# Redesigning a nanobody against a sigma-70 region 2 domain, one variant at a time

The target is an RNA polymerase sigma-70 region 2 domain-containing protein from a Clostridiaceae bacterium.

Target sequence: MNEREGQLLKMARNGNVKAFEELTAPHQRIVYNYLLLNCADEYEACRLSQDVFVRVFEMLISDAVDGDLFTCIYRTADEVRRQKAGASRMIS

Starting nanobody, numbered sequentially along the chain: QVQLQESGGGLVQAGGSLRLSCAASGSLSFLRLVGWYRQAPGKQREFVAISGFFFTTYAGSVKGRFTISRDNAKNTVYLQMNSLEPEDTAVYYCNVERLDKSYWGQGTQVTVSA

Predicted structure:
């Protein structure tokens, strides 16, 4: 993690949403595309992707991120994907 | 805790334009998913546009004609509606969402005459 990323992380941990947005920007499209594979349309993928980053931000400001932030992002995306698959099987 | 108030609706001829505004009583940020939905008489409320972190998506029927935007400094969400058609006639609702918390405005009527 370079010096700029370290400063953005410190700001984001203190609740700075713009710092969090800038820090996570390289990962946002990757998460969206990952989730889109399991979604009916872009509307659903957009909503689930938003949910991933909100969950990660909430964990970050609550000092609940265990280990690397970027690993936490992808783990959370996979959790959201799995919850969607489970919810689909519970219908009918 | 977020109160939303829409404005800018009205009567317009087909082919015309309207700009809807939605004033929020609380702080807007990219953590809040903002959106516009509409409901025509006898139909279910349908998604029109949503905007979040880095992406915006539109219902197929409005893509290319409508543009959602927001000004977080003014806590305001906009919907620019161009090339309006009679089928766009509906009550338009502003929505702000974070996780499972969703807030709605009272709606503003848009009527597009032939």
């Amino acid at each position: 993690m370079n010096e700029r990323e370290g400063q953005l992380l410190k700001m984001a941990r203190n609740g700075n949403v713009k710092a969090f947005e800038e820090l996570t920007a390289p990962h946002q499209r990757i998460v969206y595309n990952y989730l889109l594979l399991n979604c009916a349309d872009e509307y659903e993928a957009c909503r689930l992707s938003q949910d991933v980053f909100v969950r990660v931000f909430e964990m970050l400001i609550s000092d609940a991120v265990d280990g690397d932030l970027f690993t936490c992002i992808y783990r959370t995306a996979d959790e959201v994907r799995r919850q969607k698959a489970g919810a689909s099987r519970m219908i009918s | 805790q977020v109160q939303l108030q829409e404005s800018g609706g009205g009567l317009v001829q087909a082919g015309g334009s309207l700009r809807l505004s939605c004033a929020a009583s609380g702080s807007l940020s990219f953590l809040r998913l903002v959106g516009w939905y509409r409901q025509a008489p006898g139909k279910q409320r349908e998604f029109v546009a949503i905007s979040g972190f880095f992406f915006t998506t539109y219902a197929g029927s409005v893509k290319g004609r409508f543009t959602i935007s927001r000004d977080n400094a003014k806590n305001t969400v906009y919907l620019q509606m161009n090339s309006l058609e009679p089928e766009d006639t509906a009550v338009y609702y502003c929505n702000v969402e974070r996780l499972d918390k969703s807030y709605w405005g009272q709606g503003t009527q848009v009527t597009v005459s032939a």

Every structure and every outcome below was computed, not measured, with each variant judged by its modelled interface with the target.

1. Against the target, the variant with F to Y at position 30 and F to Q at position 53 was predicted to perform far worse than the running best, here the starting design. F30, in CDR1, had made a backbone hydrogen bond to the target's Q50; Y30 lost it and lay against V17, K18 and E21 instead. F53, in CDR2, had packed on the target's F20, Q28 and F53. Q53 kept only its backbone hydrogen bond to Q50, probably because a polar side chain suits those aromatic neighbors poorly. Neither replacement was kept.

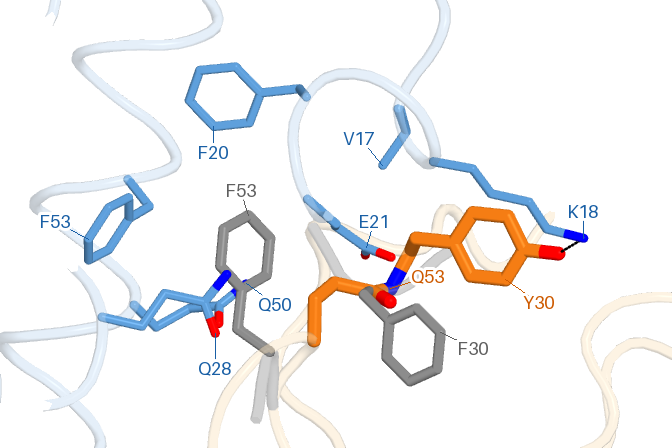
F to Y at position 30 and F to Q at position 53, near V17, F20, Q28 and Q50 of the target, with old side chains in gray, new ones in orange and target residues in blue. The close-ups each come from a single predicted structure, whose polar contacts are dashed; a bond that most other predictions lack is treated as absent in the text.

2. The predicted outcome of I to S at position 50 for engagement of the target was a large loss. I50 sits at the start of CDR2, where it had packed on the target's Y43 and C46. With S50, the model could not settle on a reliable placement, so no new contacts can be read. Serine is smaller and more polar than isoleucine, which likely cost the binder a nonpolar anchor. I50 stayed.

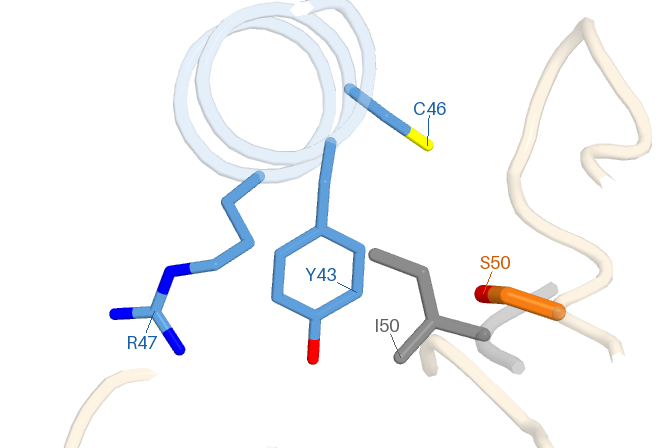
I to S at position 50, beside Y43, C46 and R47 of the target.

3. Model output for E to R at position 97: improved binding to the target. E97, in CDR3, had formed a salt bridge with the target's R47. R97 still lay against R47, now with like charges close together, but it formed a salt bridge with the target's D51. The binder's L99 also came to rest on D51. The new pairing of opposite charges may have outweighed the one given up. R97 was carried forward into the running best.

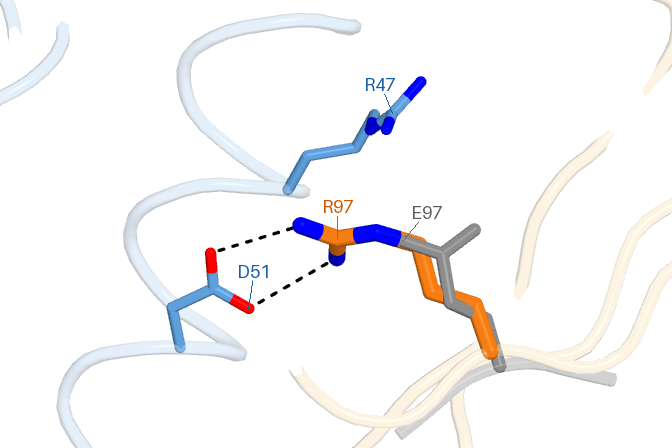
E to R at position 97, between R47 and D51 of the target.

4. For the variant with L to W at position 31, R to G at position 32 and L to P at position 99, the interface with the target was predicted to bind far worse. In the running best, L31 in CDR1 packed on V17, V54 and F57 and made a backbone hydrogen bond to Q50. R32 only grazed Q50, while L99 in CDR3 touched D51 and V54. The variant had no dependable modelled placement, so the loss cannot be assigned to any one replacement. All three were dropped.

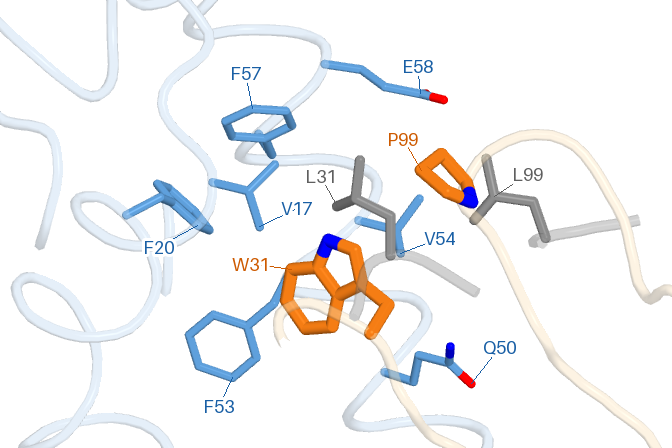
L to W at position 31 and L to P at position 99, near V17, V54, F57 and D51's neighbor E58 on the target.

5. Binding of this binder to the target, given F to Y at position 30, R to S at position 32 and L to V at position 33, was predicted to drop sharply. All three positions are in CDR1. F30 had offered its backbone hydrogen bond to Q50, R32 a marginal touch on Q50, and L33 packing on R47 and Q50. Again the model gave no trustworthy placement, and the contacts cannot say which change mattered most. The running best was unchanged.

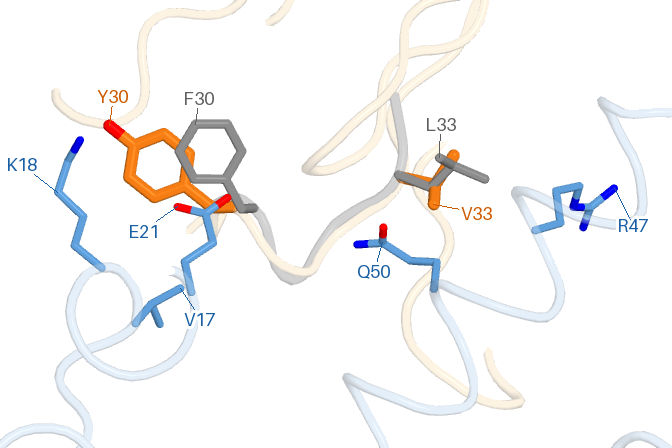
F to Y at position 30 and L to V at position 33, near V17, E21, R47 and Q50 of the target.

6. Against the target, the variant with T to V at position 57, R to Y at position 98 and L to G at position 99 was predicted to perform better than the running best. In CDR2, T57 had hydrogen-bonded to E42 and packed on C46; V57 packed on E42 alone. In CDR3, Y98 replaced a salt bridge to E58 with a hydrogen bond and packing, and kept its contact with V54. G99 made only slight contact with D51 and V54. Elsewhere, F30 gained V17 and F20, and L31 gained F20, while F53 lost F20, E21 and its backbone bond to Q50. The fuller CDR1 contacts may have helped, but the three replacements were not separated. All were carried forward.

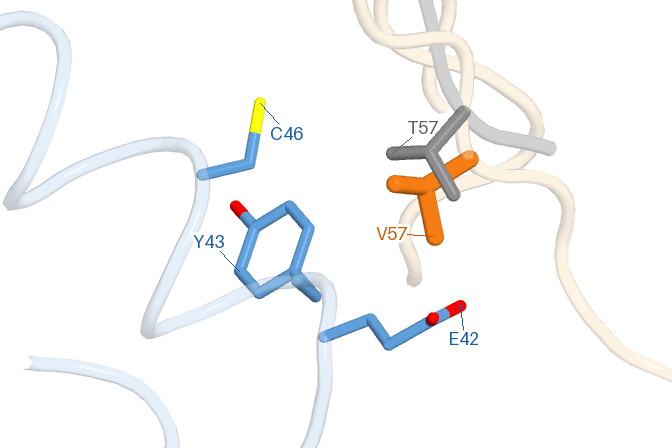
T to V at position 57, near E42, Y43 and C46 of the target.

7. The predicted outcome of F to Y at position 30 together with Y to R at position 98 for engagement of the target was a large loss. F30 had packed on V17, F20 and E21; Y30 kept only the backbone hydrogen bond to Q50. R98 regained a salt bridge with E58 but lost the packing on V54 and E58. F53 picked up V17 and F20, which evidently did not compensate. Lost nonpolar packing is a likely contributor, though the pair cannot be untangled. F30 and Y98 stayed.

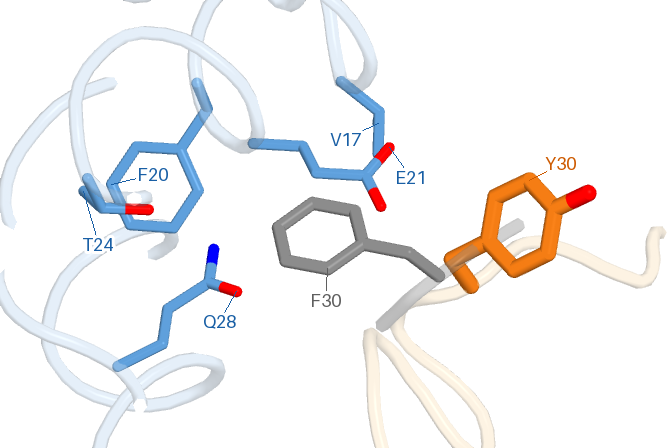
F to Y at position 30, near V17, F20, E21 and Q28 of the target.

8. Model output for G to M at position 99: impaired binding to the target. In CDR3, G99 had only brushed D51 and V54, whereas M99 packed on V54. Meanwhile F30 lost V17, F20 and E21, and F53 gained F20, E21 and a backbone hydrogen bond to Q50. Because this was a single replacement, the predicted loss belongs to it; the larger side chain may have disturbed how the CDR1 loop rests on the target. G99 was retained.

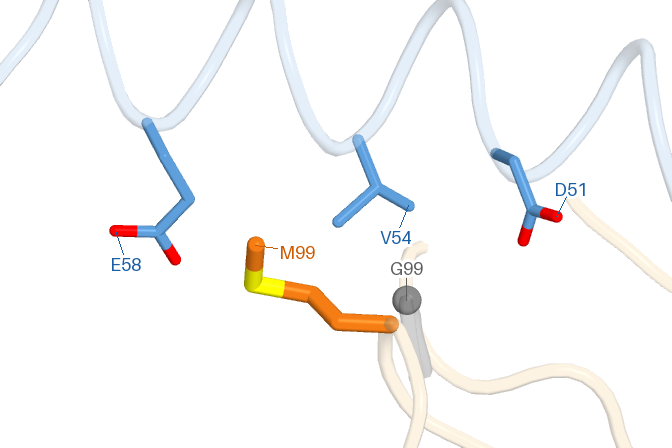
G to M at position 99, near D51, V54 and E58 of the target.

9. For the variant with L to E at position 31, L to F at position 33 and F to Y at position 53, the interface with the target was predicted to bind far worse. L31 had packed on V17, F20, F53, V54 and F57; E31 held no lasting contact, as expected of a charged side chain among nonpolar ones. F33 kept R47 and Q50 and added Y43 and C46. Y53 exchanged Q28, S49, Q50 and F53 for V17 and a backbone hydrogen bond to Q50. The whole binder also shifted, so the blame remains shared. None was kept.

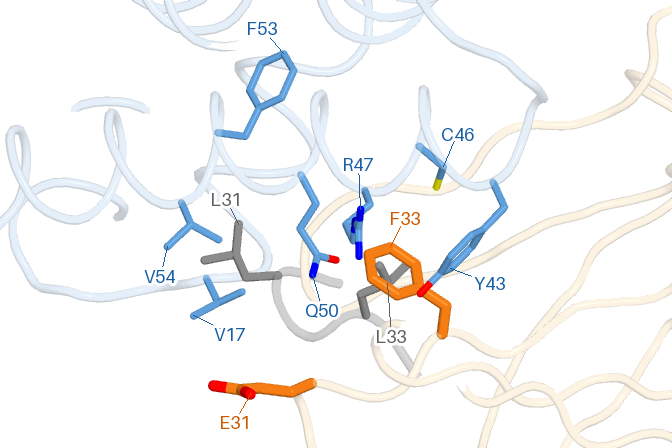
L to E at position 31 and L to F at position 33, near V17, Y43, R47 and V54 of the target.

10. Binding of this binder to the target, given G to P at position 52 and R to Y at position 97, was predicted to drop sharply. G52, in CDR2, had barely met Q50, and P52 packed on C46. Y97 kept its packing on R47 and added a hydrogen bond to it. Yet the binder moved, with F30 losing F20 and L31 losing F20 and F53. The local contacts look favorable, so they do not explain the result on their own. G52 and R97 remained.

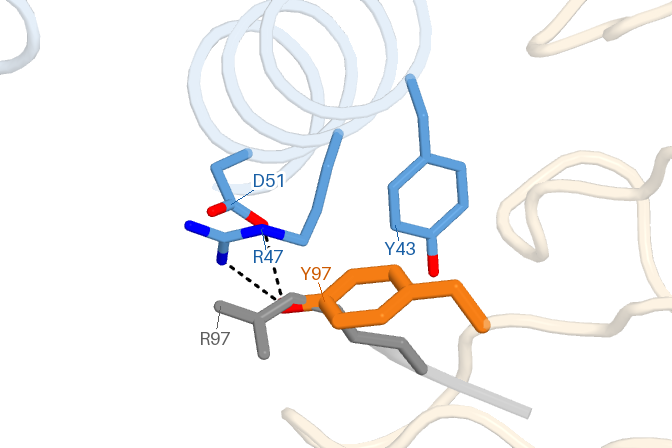
R to Y at position 97, near Y43, R47 and D51 of the target.

11. Against the target, the variant with F to Y at position 54, V to Y at position 57 and Y to Q at position 98 was predicted to perform far worse than the running best. In CDR2, F54 had packed on Q28, R29 and Y32, but Y54 reached only Y32. Y57 kept E42 and added Y43. In CDR3, Q98 held V54 but lost both the packing and the hydrogen bond to E58. Those lost contacts may account for the drop, without showing which weighed most. The running best stood.

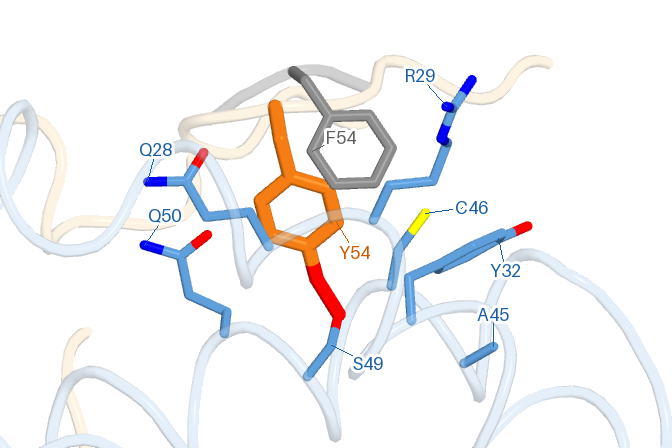
F to Y at position 54, near Q28, R29 and Y32 of the target.

12. The predicted outcome of I to N at position 50, F to W at position 55 and V to Y at position 57 for engagement of the target was a loss. All three are in CDR2. I50 had packed on Y43 and C46, while N50 scarcely met Y43, a plausible cost of putting a polar side chain there. W55 kept C46 but lost Y32, and Y57 moved from E42 to Y43. The replacements were not tested apart, and none was adopted.

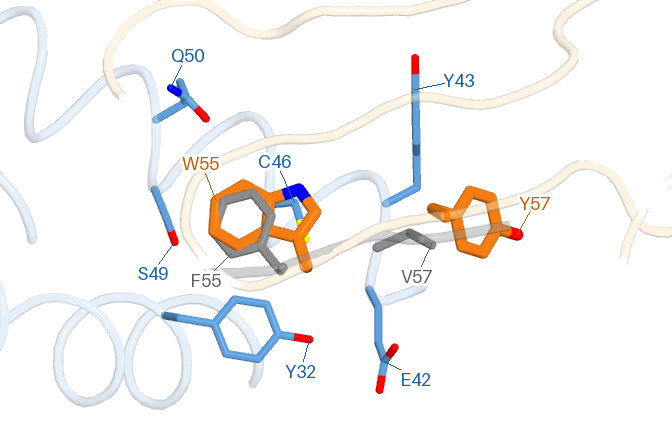
F to W at position 55 and V to Y at position 57, near Y32, E42, Y43 and C46 of the target.

13. Model output for F to N at position 30 with Y to D at position 98: impaired binding to the target. N30 hydrogen-bonded to E21 and kept the backbone bond to Q50, but gave up packing on V17 and F20. D98 lost all steady contact, including that with E58, where two like negative charges would be expected to repel. L31 also lost F20 and F53. Both originals were retained.

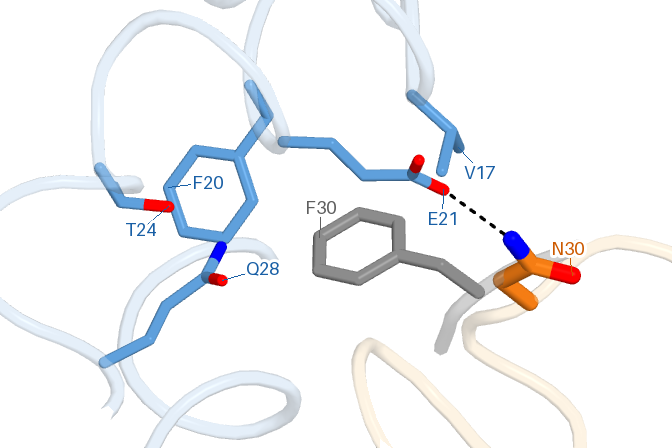
F to N at position 30, near V17, F20, E21 and Q28 of the target.

14. For the variant with L to N at position 33 and F to Q at position 53, the interface with the target was predicted to bind far worse. N33 kept Q50 but lost R47. Q53 only skimmed Q28, where F53 had also packed on S49, Q50 and the target's F53. F30 lost V17 and its backbone bond to Q50. Two nonpolar side chains became polar, which probably weakened the packing, though their shares are unknown. Neither was carried forward.

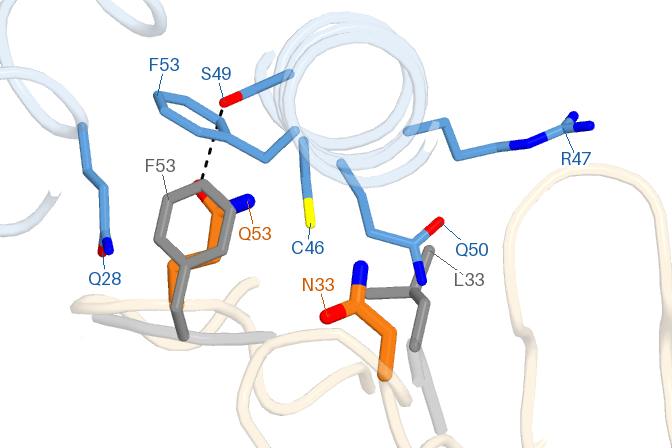
L to N at position 33 and F to Q at position 53, near Q28, R47, Q50 and F53 of the target.

15. Binding of this binder to the target, given L to S at position 33, was predicted to drop sharply. L33 had packed on R47 and Q50, and S33 reached only Q50. No other replacement was present, so the loss traces to this position; serine's smaller, more polar side chain probably cannot fill leucine's place. L33 stayed.

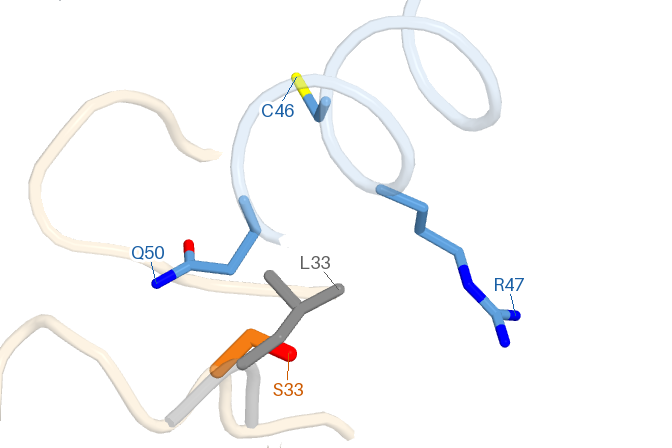
L to S at position 33, near C46, R47 and Q50 of the target.

16. Against the target, the variant with S to N at position 29 and F to I at position 55 was predicted to perform better than the running best. In CDR1, S29 had hardly met V17, while N29 packed on it. In CDR2, I55 kept the contacts F55 had made with Y32 and C46. F53 also regained its backbone hydrogen bond to Q50. These small gains may explain the improvement, but the two replacements were not separated. Both were carried forward.

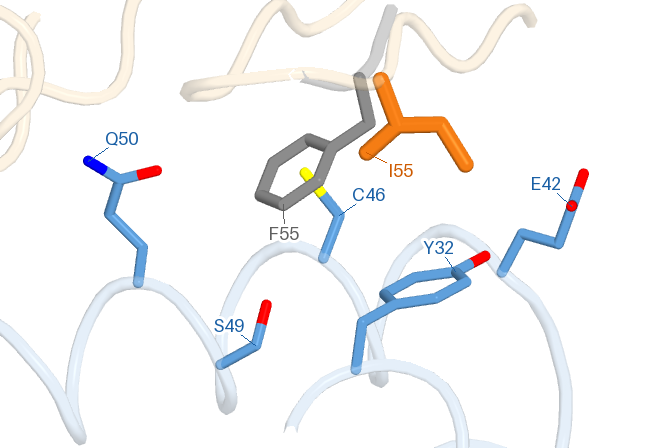
F to I at position 55, near Y32, C46 and Q50 of the target.

The overall best is therefore the design carrying N29, I55, V57, R97, Y98 and G99, predicted to be far better than the start.

Final design: QVQLQESGGGLVQAGGSLRLSCAASGSLNFLRLVGWYRQAPGKQREFVAISGFFITVYAGSVKGRFTISRDNAKNTVYLQMNSLEPEDTAVYYCNVRYGDKSYWGQGTQVTVSA

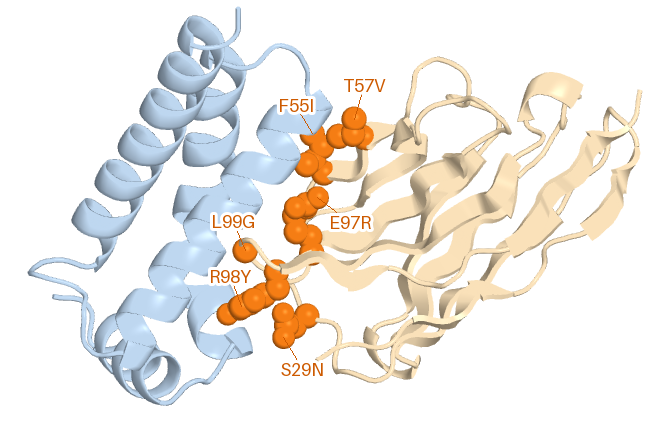
The whole complex, with the target in pale blue, the binder in pale orange and the side chains that differ from the start as orange spheres.

## What this target wants from a binder

The predictions favor a largely nonpolar surface built from CDR1 and CDR2. The clearest evidence is at positions 33 and 50, where serine alone was costly: keep leucine against R47 and Q50, and isoleucine against Y43 and C46. Phenylalanine at 30 and 53 and leucine at 31 also appear important, since every variant that changed them was predicted to lose, though always alongside other replacements. Position 55 tolerated isoleucine, which kept the contacts with Y32 and C46.

In CDR3, arginine at 97 was favored over glutamate on its own. Its salt bridge to D51 is absent from the final model, however, so that explanation is tentative. Tyrosine at 98 can both pack on V54 and E58 and hydrogen-bond to E58; arginine, glutamine and aspartate there all appeared in losing variants. Glycine at 99 was favored over methionine, so extra bulk there is best avoided. Above all, the predictions advise against placing polar or charged side chains where the binder meets the target's nonpolar patch of V17, F20, F53, V54 and F57.